# Sequence Variation in a Minibinder Designed Against Dihydroorotate Dehydrogenase

The starting design is a three-helix minibinder of 65 residues, modelled against dihydroorotate dehydrogenase from Alphaproteobacteria. All structures and outcomes here are computed: a prediction of the interface, not a laboratory measurement, decides each verdict.

Target sequence: MNLVYKICSKDEWDKAILNKFYGGSEIDNKDGFIHLSTKKQLNETVTKHFRGKKNLLVISFSTKKIRDNIKWEVSRNGDLFPHYYGNLETKFAEKTYNLHLNANGIHEFPENFFS

Starting binder sequence: RVVFSAEEGPAAAPIRSHGEAGLTRRFQRFLQEMRRDGADPEDLAAMREDFPEQLRRVKAKLAQQ

This is the structural model for those sequences.
């Protein structure tokens, strides 16, 4: 099973659940697609762009269910990143994880998340 | 405060760092890592389908310099 991930605030996701779709962050809408990440891309994305932010979620989606809207585009460091074009239906979310912010301002993924 | 976007969105800076041949080598390594991490054949095929367009975009940007 192949997964791609969205990092967003709990507030954004709660609103998306009520609306039944996630329309993207302000930056997603400016860029014209929803930024997703592979599992290996998550740590760097969190460190570079979400440092110190509280109440973050990591939400997994199966590529099997959303593949038709994913484009793999060259971005940071010349690597391919999954970009989702359109509104992302929340029913396609597989799991939601809380991203803990520790006392040093570093986000911690749940135990065994990367196992 | 910070929403992930700007460093991911623009491909121009990575283009200058890697060049066309370097991008192709990074792409092949990326595929190997994705396969090792459990990517199924359909996802690998999608990445292969998308990469030529990305390479064309890189070449177009380099030609503007």
């Amino acid at each position: 099973m192949n997964l791609v991930y969205k990092i967003c605030s709990k507030d954004e996701w709660d609103k998306a659940i009520l609306n039944k779709f996630y329309g993207g962050s302000e930056i997603d809408n400016k860029d014209g697609f929803i930024h997703l990440s592979t599992k290996k891309q998550l740590n760097e994305t969190v460190t570079k762009h979400f440092r110190g932010k509280k109440n973050l979620l990591v939400i997994s989606f199966s590529t099997k269910k959303i593949r038709d809207n994913i484009k793999w585009e060259v971005s940071r460091n010349g690597d391919l990143f999954p970009h989702y074009y359109g509104n992302l239906e929340t029913k396609f979310a597989e799991k939601t994880y809380n991203l803990h912010l520790n006392a040093n301002g570093i986000h911690e993924f749940p135990e065994n998340f990367f196992s | 405060r910070v929403v992930f976007s700007a460093e991911e969105g623009p491909a121009a800076a990575p283009i200058r760092s890697h060049g066309e041949a370097g991008l192709t080598r990074r792409f092949q390594r990326f595929l190997q890592e994705m396969r090792r991490d459990g990517a199924d054949p359909e996802d690998l095929a999608a990445m292969r389908e998308d990469f030529p367009e990305q390479l064309r975009r890189v070449k177009a940007k380099l030609a503007q310099q």

The binder's second and third helices lay Phe27, Phe30 and Met47 over a hydrophobic patch formed by target Trp72 and Leu80. Alongside, binder Asp50 and Gln54 hydrogen bond to the backbone of a target strand. An acidic cluster of binder Asp40, Glu42 and Asp43 pairs with target Arg67, while the first helix extends Glu8 toward target His35 and His83. Each candidate is compared with the parent sequence, meaning the best design up to that point.

## 1. Phenylalanine 4 to glutamate and glutamine 54 to arginine

Binder Phe4, in the opening loop, has no stable contact with the target. Gln54, in the third helix, lies against target Glu73 and Val74 and hydrogen bonds to the latter's backbone. The pair is computed to be unfavorable, and the parent sequence stands.

Glu4 only grazes target Ile27. Arg54 forms a salt bridge with target Glu73 but loses the backbone bond, and binder Glu8 releases target His35. An exposed charge pair may be poor compensation for these hydrogen bonds, although either mutation could be responsible.

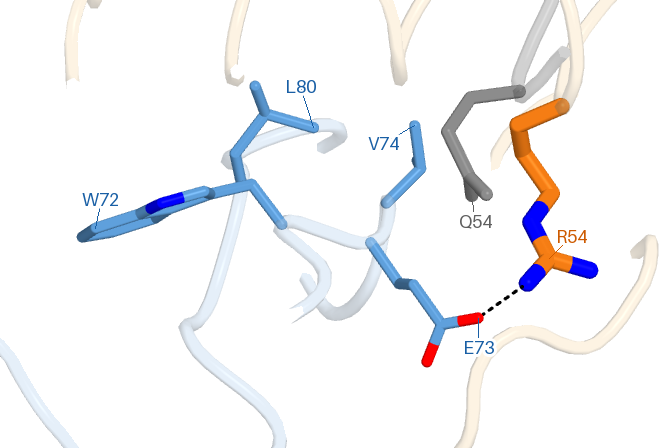
Glutamine 54 to arginine beside target Trp72, Glu73, Val74 and Leu80, with the old side chain in gray, the new one in orange and target residues in blue. Dashes in these pictures mark polar contacts in a single prediction; some don't hold up in repeat predictions, and the text doesn't count them.

## 2. Leucine 31 to isoleucine

Binder Leu31 sits in the second helix without a consistent target contact. The modelled interface is essentially unchanged, and leucine is retained. Ile31 likewise finds no partner, so this exchange of similar hydrophobic side chains probably has little bearing on the interface.

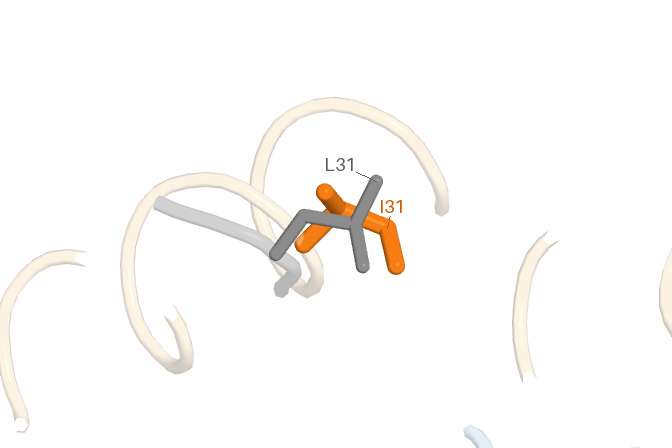
Leucine 31 to isoleucine, with no target residue near enough to draw.

## 3. Glutamate 8 to tyrosine and glutamine 54 to tyrosine

Binder Glu8 hydrogen bonds to target His35 and His83 and also touches target Ser75 and Phe81, while Gln54 holds the backbone of target Val74. With both replaced, the modelled interface deteriorates, and neither mutation is kept.

The binder shifts, leaving Tyr8 against target His35 and His49 and Tyr54 against target Val74. Neither ring reproduces the original hydrogen bonds, which suggests that bulk does not substitute for well-placed polar groups here.

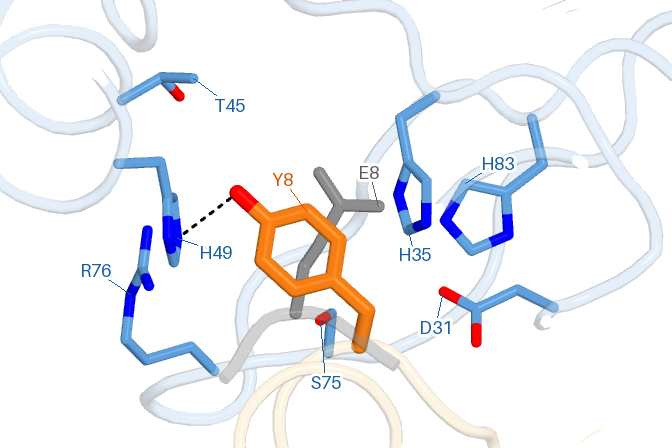
Glutamate 8 to tyrosine among target residues including His35, His49, Ser75 and His83.

## 4. Glutamate 7 to serine

Binder Glu7, just before the first helix, rests on target His49. The mutation is computed to be neutral, leaving the parent sequence in place. Ser7 touches target Ile27 and hydrogen bonds to target His35 and, through its own backbone, to target His49. Packing on target Val74 and Trp72 is reduced elsewhere, perhaps cancelling these gains.

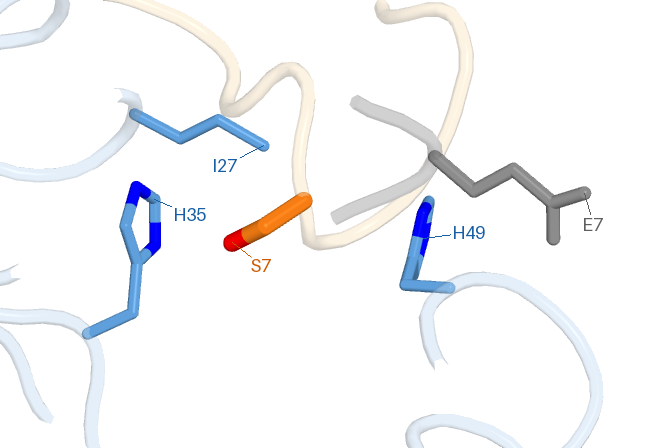
Glutamate 7 to serine near target Ile27, His35 and His49, with the old binder superimposed on the new pose.

## 5. Aspartate 43 to glutamate and glutamine 54 to tyrosine

Binder Asp43, in the third helix, hydrogen bonds to target Asn2 and Thr63 and pairs with target Arg67. Further along, Gln54 bonds to the target strand. This candidate is computed to be strongly unfavorable and is discarded.

The binder can no longer be placed reliably, so its new contacts are unknown. Glutamate preserves the charge but may be too long for the aspartate's site, an effect that cannot be separated here from that of the tyrosine.

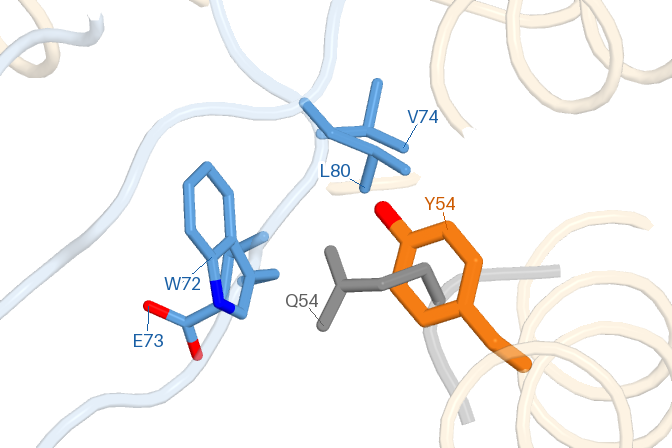
Glutamine 54 to tyrosine with target Trp72, Glu73, Val74 and Leu80.

## 6. Methionine 47 to leucine

Binder Met47 projects from the third helix onto target Trp72. The modelled interface holds about level, and methionine stays. Leu47 meets the same ring, while contacts elsewhere are both gained and lost. The site appears to accept either nonpolar side chain of this size.

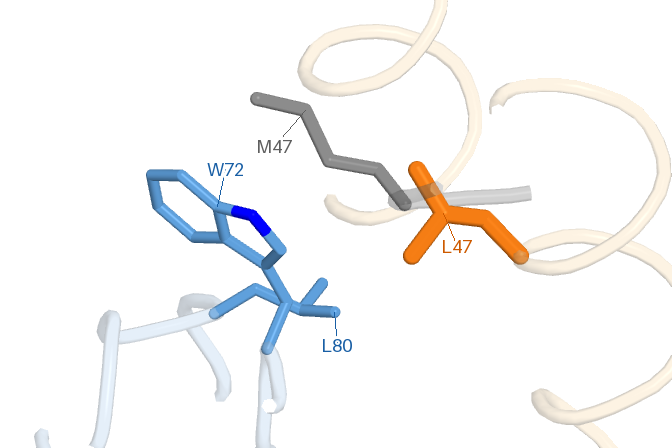
Methionine 47 to leucine next to target Trp72 and Leu80.

## 7. Phenylalanine 30 to tyrosine and alanine 39 to isoleucine

Binder Phe30 covers target Trp72 and Leu80, and Ala39, in the loop after the second helix, hydrogen bonds through its backbone to target Asn2. Together the mutations are computed to be unfavorable, and both are dropped.

No dependable pose emerges to explain the result. A hydroxyl could be costly to bury on the hydrophobic patch, or the branched isoleucine could strain the loop.

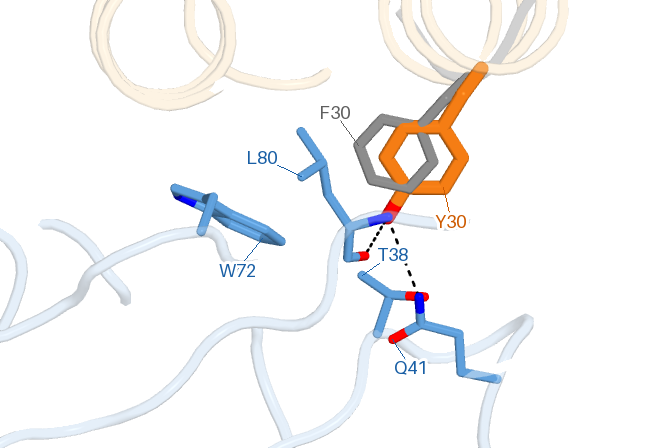
Phenylalanine 30 to tyrosine with target Thr38, Gln41, Trp72 and Leu80.

## 8. Aspartate 43 to asparagine

This mutation keeps the shape but removes the charge of binder Asp43, which engages target Asn2, Thr63 and Arg67. The modelled interface deteriorates, so aspartate remains.

Asn43 still hydrogen bonds to target Asn2 and Thr63, but the salt bridge to target Arg67 is gone. With no second mutation involved, the comparison suggests that the negative charge itself matters.

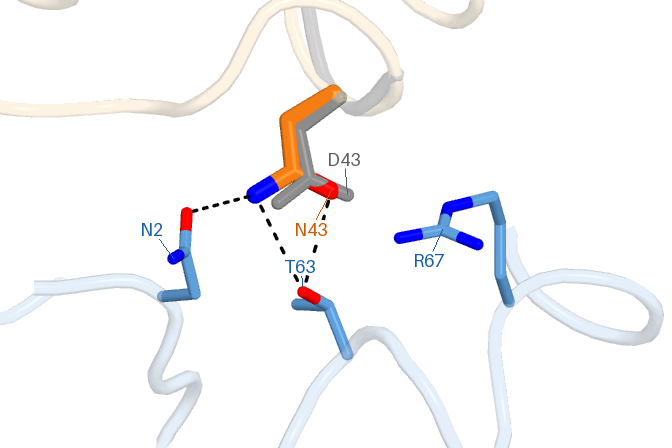
Aspartate 43 to asparagine beside target Asn2, Thr63 and Arg67.

## 9. Proline 14 to leucine and glycine 38 to glutamine

Binder Pro14, within the first helix, lies against target Asn77, and Gly38, in the loop after the second helix, brushes target Asn2. The modelled interface improves greatly, and this candidate becomes the parent sequence.

The pose shifts. Leu14 makes only light contact with target Val74, Ser75 and Gly78, while Gln38 forms a main-chain hydrogen bond with the backbone of target Met1. Binder Ala6 settles on target Asp31 and Phe33, Glu8 leaves target His35, and Glu7 approaches the similarly charged target Glu73. Since neither new side chain packs extensively on the target, the benefit may be conformational: proline disturbs helices, and glycine loosens loops. Neither mutation can be credited alone.

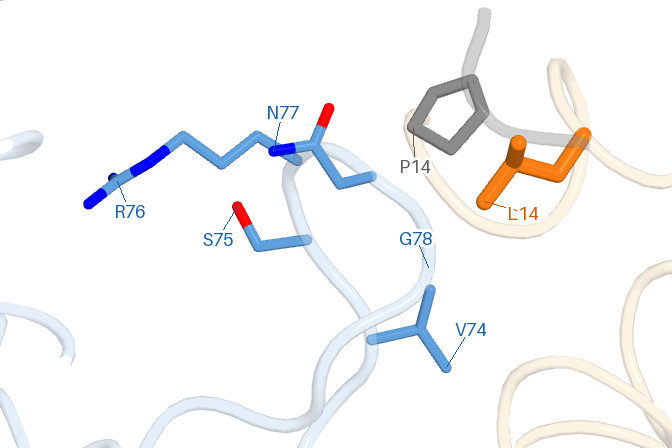
Proline 14 to leucine alongside the target segment from Val74 to Gly78.

## 10. Phenylalanine 27 to isoleucine and aspartate 37 to proline

In the binder's second helix, Phe27 touches target Leu80 and Asp37 forms a salt bridge with target Lys40. The combination is computed to be highly unfavorable and is not adopted.

Ile27 keeps target Leu80 and also reaches target Val74. Pro37 loses the salt bridge, and binder Asp40 loses its backbone bond to target Met1. Proline is the likelier cause, since it removes a charge and may distort the end of the helix.

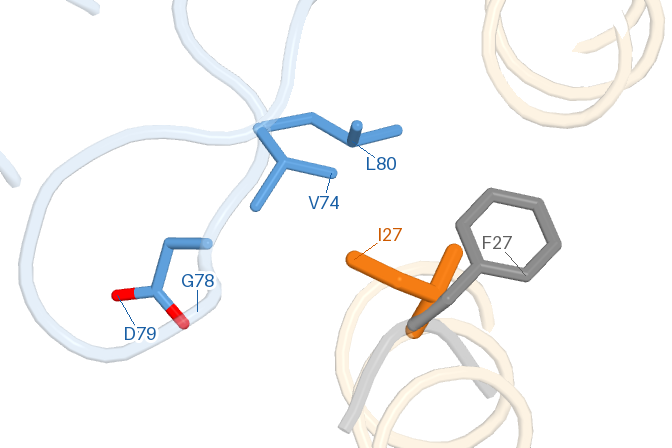
Phenylalanine 27 to isoleucine near target Val74, Gly78, Asp79 and Leu80.

## 11. Glutamate 7 to arginine and aspartate 37 to asparagine

Binder Glu7 now lies against target Phe33 and Glu73, and Asp37 pairs with target Lys40. The modelled interface deteriorates sharply, and the parent sequence is unchanged.

Although its charge complements target Glu73, Arg7 finds no lasting partner, and Asn37 merely skims target Met1 and Lys40. The binder moves, lifting Ala6 off target Asp31 and Phe33. The missing salt bridge and the bulk of arginine may both contribute.

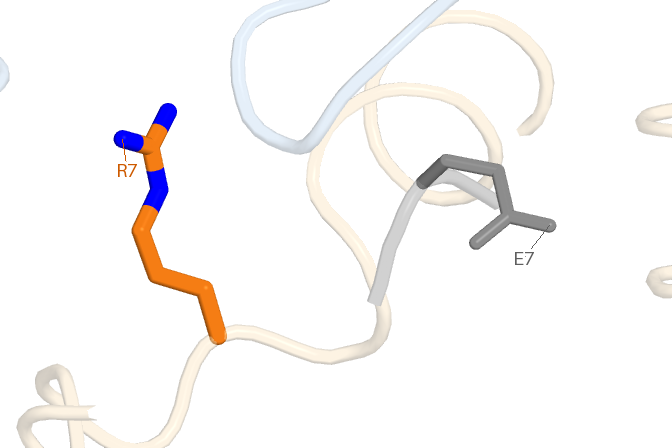
Glutamate 7 to arginine, with the old binder overlaid on the new pose and no target residue close enough to show.

## 12. Alanine 6 to threonine and aspartate 43 to glutamate

Binder Ala6 fits against target Asp31 and Phe33, while Asp43 bonds to target Thr63 and Arg67. These mutations are computed to be unfavorable by a wide margin and are set aside.

In the altered pose, Thr6 has no steady contact, and Glu43 touches target Arg67 without the former salt bridge or hydrogen bond. Both candidates carrying Glu43 fare very poorly, hinting that length matters as well as charge, though each includes another mutation.

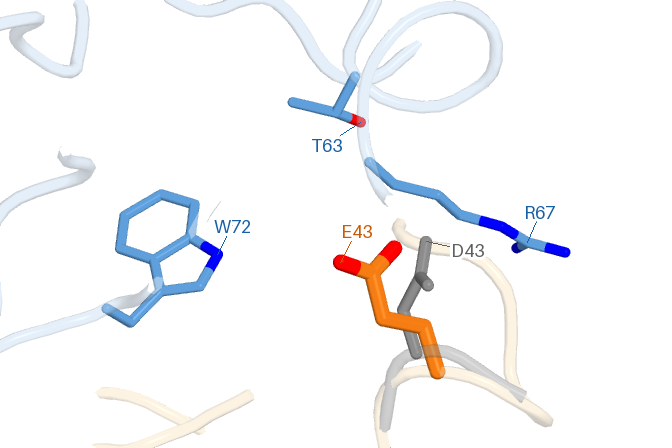
Aspartate 43 to glutamate with target Thr63, Arg67 and Trp72, the old binder being superimposed on the new pose.

## 13. Phenylalanine 27 to valine

Binder Phe27 presents its ring to target Leu80. Its replacement is computed to be favorable, and Val27 enters the parent sequence.

Valine preserves that contact, while binder Asp40 gains a salt bridge with target Lys64 and Arg26 leaves target Gly78. A smaller side chain may let the helix seat more comfortably. This would also fit proline, rather than the similarly branched isoleucine, being the liability in candidate 10.

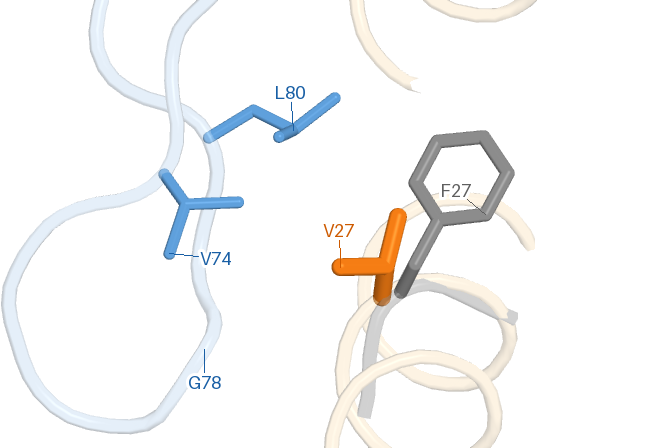
Phenylalanine 27 to valine beside target Val74, Gly78 and Leu80.

## 14. Glutamate 42 to glutamine and methionine 47 to tryptophan

In the binder's third helix, Glu42 pairs with target Arg67, and Met47 lies across target Trp72 and Leu80. The modelled interface deteriorates severely, and neither mutation is retained.

The pose is too uncertain for contacts to be assigned. Glutamine cannot form the salt bridge and tryptophan may overfill the hydrophobic site, but their shares in the loss are unknown.

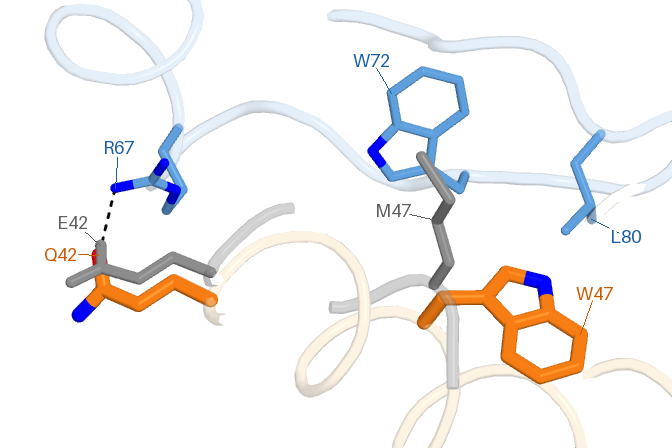
Methionine 47 to tryptophan and glutamate 42 to glutamine with target Arg67, Trp72 and Leu80.

## 15. Glutamate 7 to serine and glycine 9 to arginine

Binder Glu7 contacts target Phe33 and Glu73, whereas Gly9, in the first helix, has no regular partner. The modelled interface improves, and both mutations pass into the parent sequence.

Ser7 stays on target Phe33 but no longer meets target Glu73, and Arg9 just reaches target Asp31. Removing an acid from beside another acid may help, as may replacing a helical glycine. Serine alone is neutral in candidate 4, but in a different pose, so that result cannot apportion the credit.

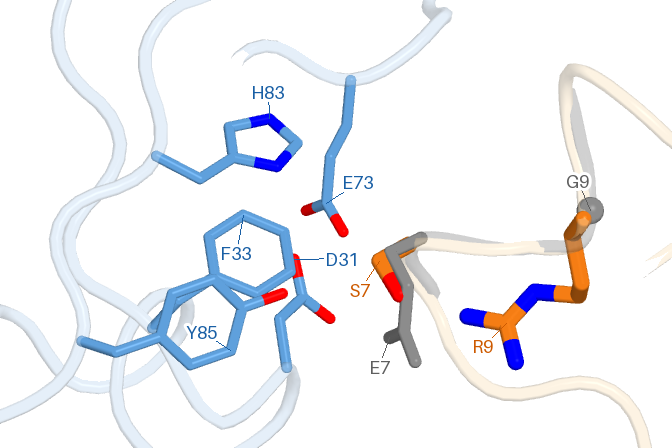
Glutamate 7 to serine and glycine 9 to arginine among target residues including Asp31, Phe33 and Glu73.

## 16. Arginine 26 to histidine and glutamine 54 to phenylalanine

Binder Arg26, in the second helix, again touches target Gly78, and Gln54 still bonds to the backbone of target Val74. The candidate is computed to be unfavorable and is not carried forward.

Both new side chains keep their packing partners, but Phe54 cannot supply the hydrogen bond. Binder Asp50 also loses packing on target Lys71 and Trp72, as does Phe51 on target Leu80. Gln54 may therefore help hold the third helix against the strand, although an effect of His26 cannot be excluded.

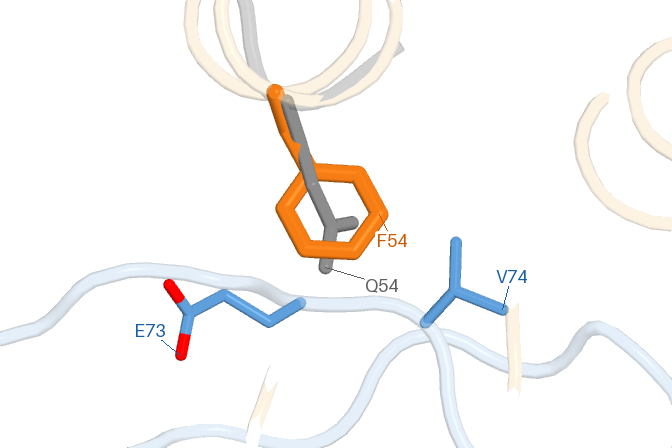
Glutamine 54 to phenylalanine next to target Glu73 and Val74.

## 17. Arginine 9 to glutamine and proline 10 to lysine

In the binder's first helix, Arg9 lightly touches target Asp31, and Pro10 rests on target Val74 and Ser75. The computed effect is negligible, so the parent sequence stands.

Gln9 has no stable contact, and Lys10 keeps only target Ser75. Binder Leu14 now packs against target Val74 and Ser7 bonds to target Glu73, possibly offsetting the losses. A positive charge at position 9 does not appear essential.

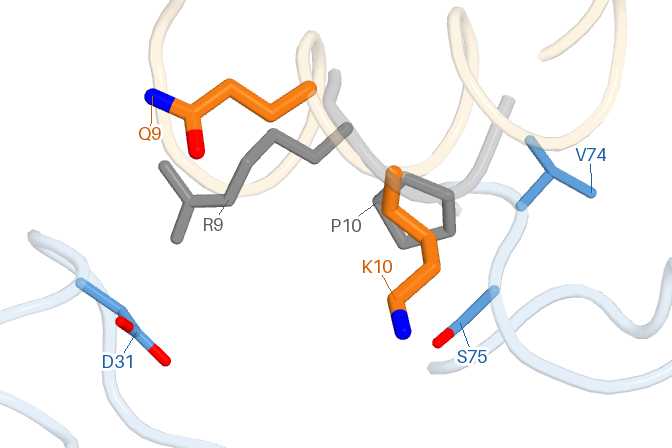
Proline 10 to lysine and arginine 9 to glutamine near target Asp31, Val74 and Ser75.

## 18. Glutamine 38 to methionine

Binder Gln38 hydrogen bonds to target Met1, backbone to backbone. The modelled interface is about the same after the mutation, and glutamine is kept. Met38 makes the same bond, consistent with an interaction that depends little on which of these side chains is present.

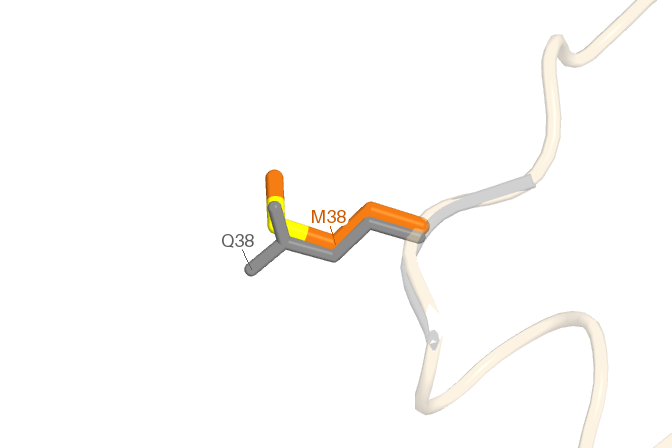
Glutamine 38 to methionine, with no target residue within drawing distance.

## The resulting design and the target's preferences

The best design overall is candidate 15, which differs from the start by Ser7, Arg9, Leu14, Val27 and Gln38. Its interface is confidently predicted and is computed to be far more favorable than the starting one.

Final binder sequence: RVVFSASERPAAALIRSHGEAGLTRRVQRFLQEMRRDQADPEDLAAMREDFPEQLRRVKAKLAQQ

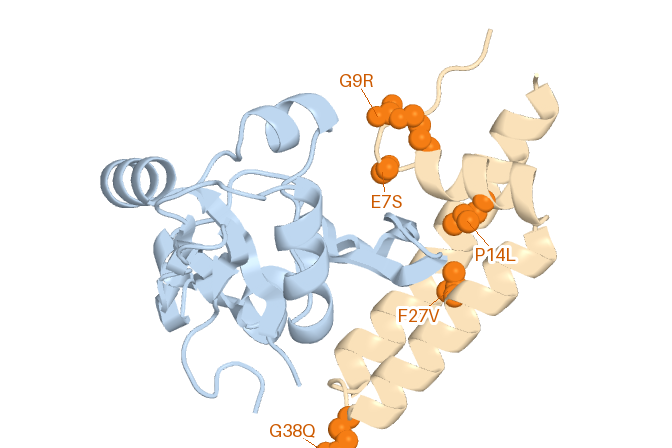
The whole final complex, with the target in pale blue, the binder in pale orange and side chains that differ from the start as orange spheres.

The predictions favor a binder that covers target Trp72, Val74 and Leu80 with nonpolar side chains, here Leu23, Val27, Phe30, Met47 and Phe51. Larger is not necessarily better: valine outperforms phenylalanine at position 27, and leucine matches methionine at 47.

They also favor acids at binder positions 37, 40, 42 and 43, facing target Lys40, Lys64 and Arg67, with the most direct evidence for aspartate at 43. Along the target strand, binder Asp50 and Gln54 supply polar groups that bond to the backbone. Every candidate replacing Gln54 fares worse, though none changes it alone. In the loops, small residues at binder positions 6 and 7 suit target Asp31 and Phe33, while positions 38 and 40 hold target Met1 through their backbones.

On these predictions, a design should avoid neutralizing the interface acids or trading hydrogen bonds for aromatic bulk. More tentatively, since the evidence comes from paired mutations, it should avoid lengthening Asp43, placing proline at 14 or 37, and leaving glycine at 9 or 38.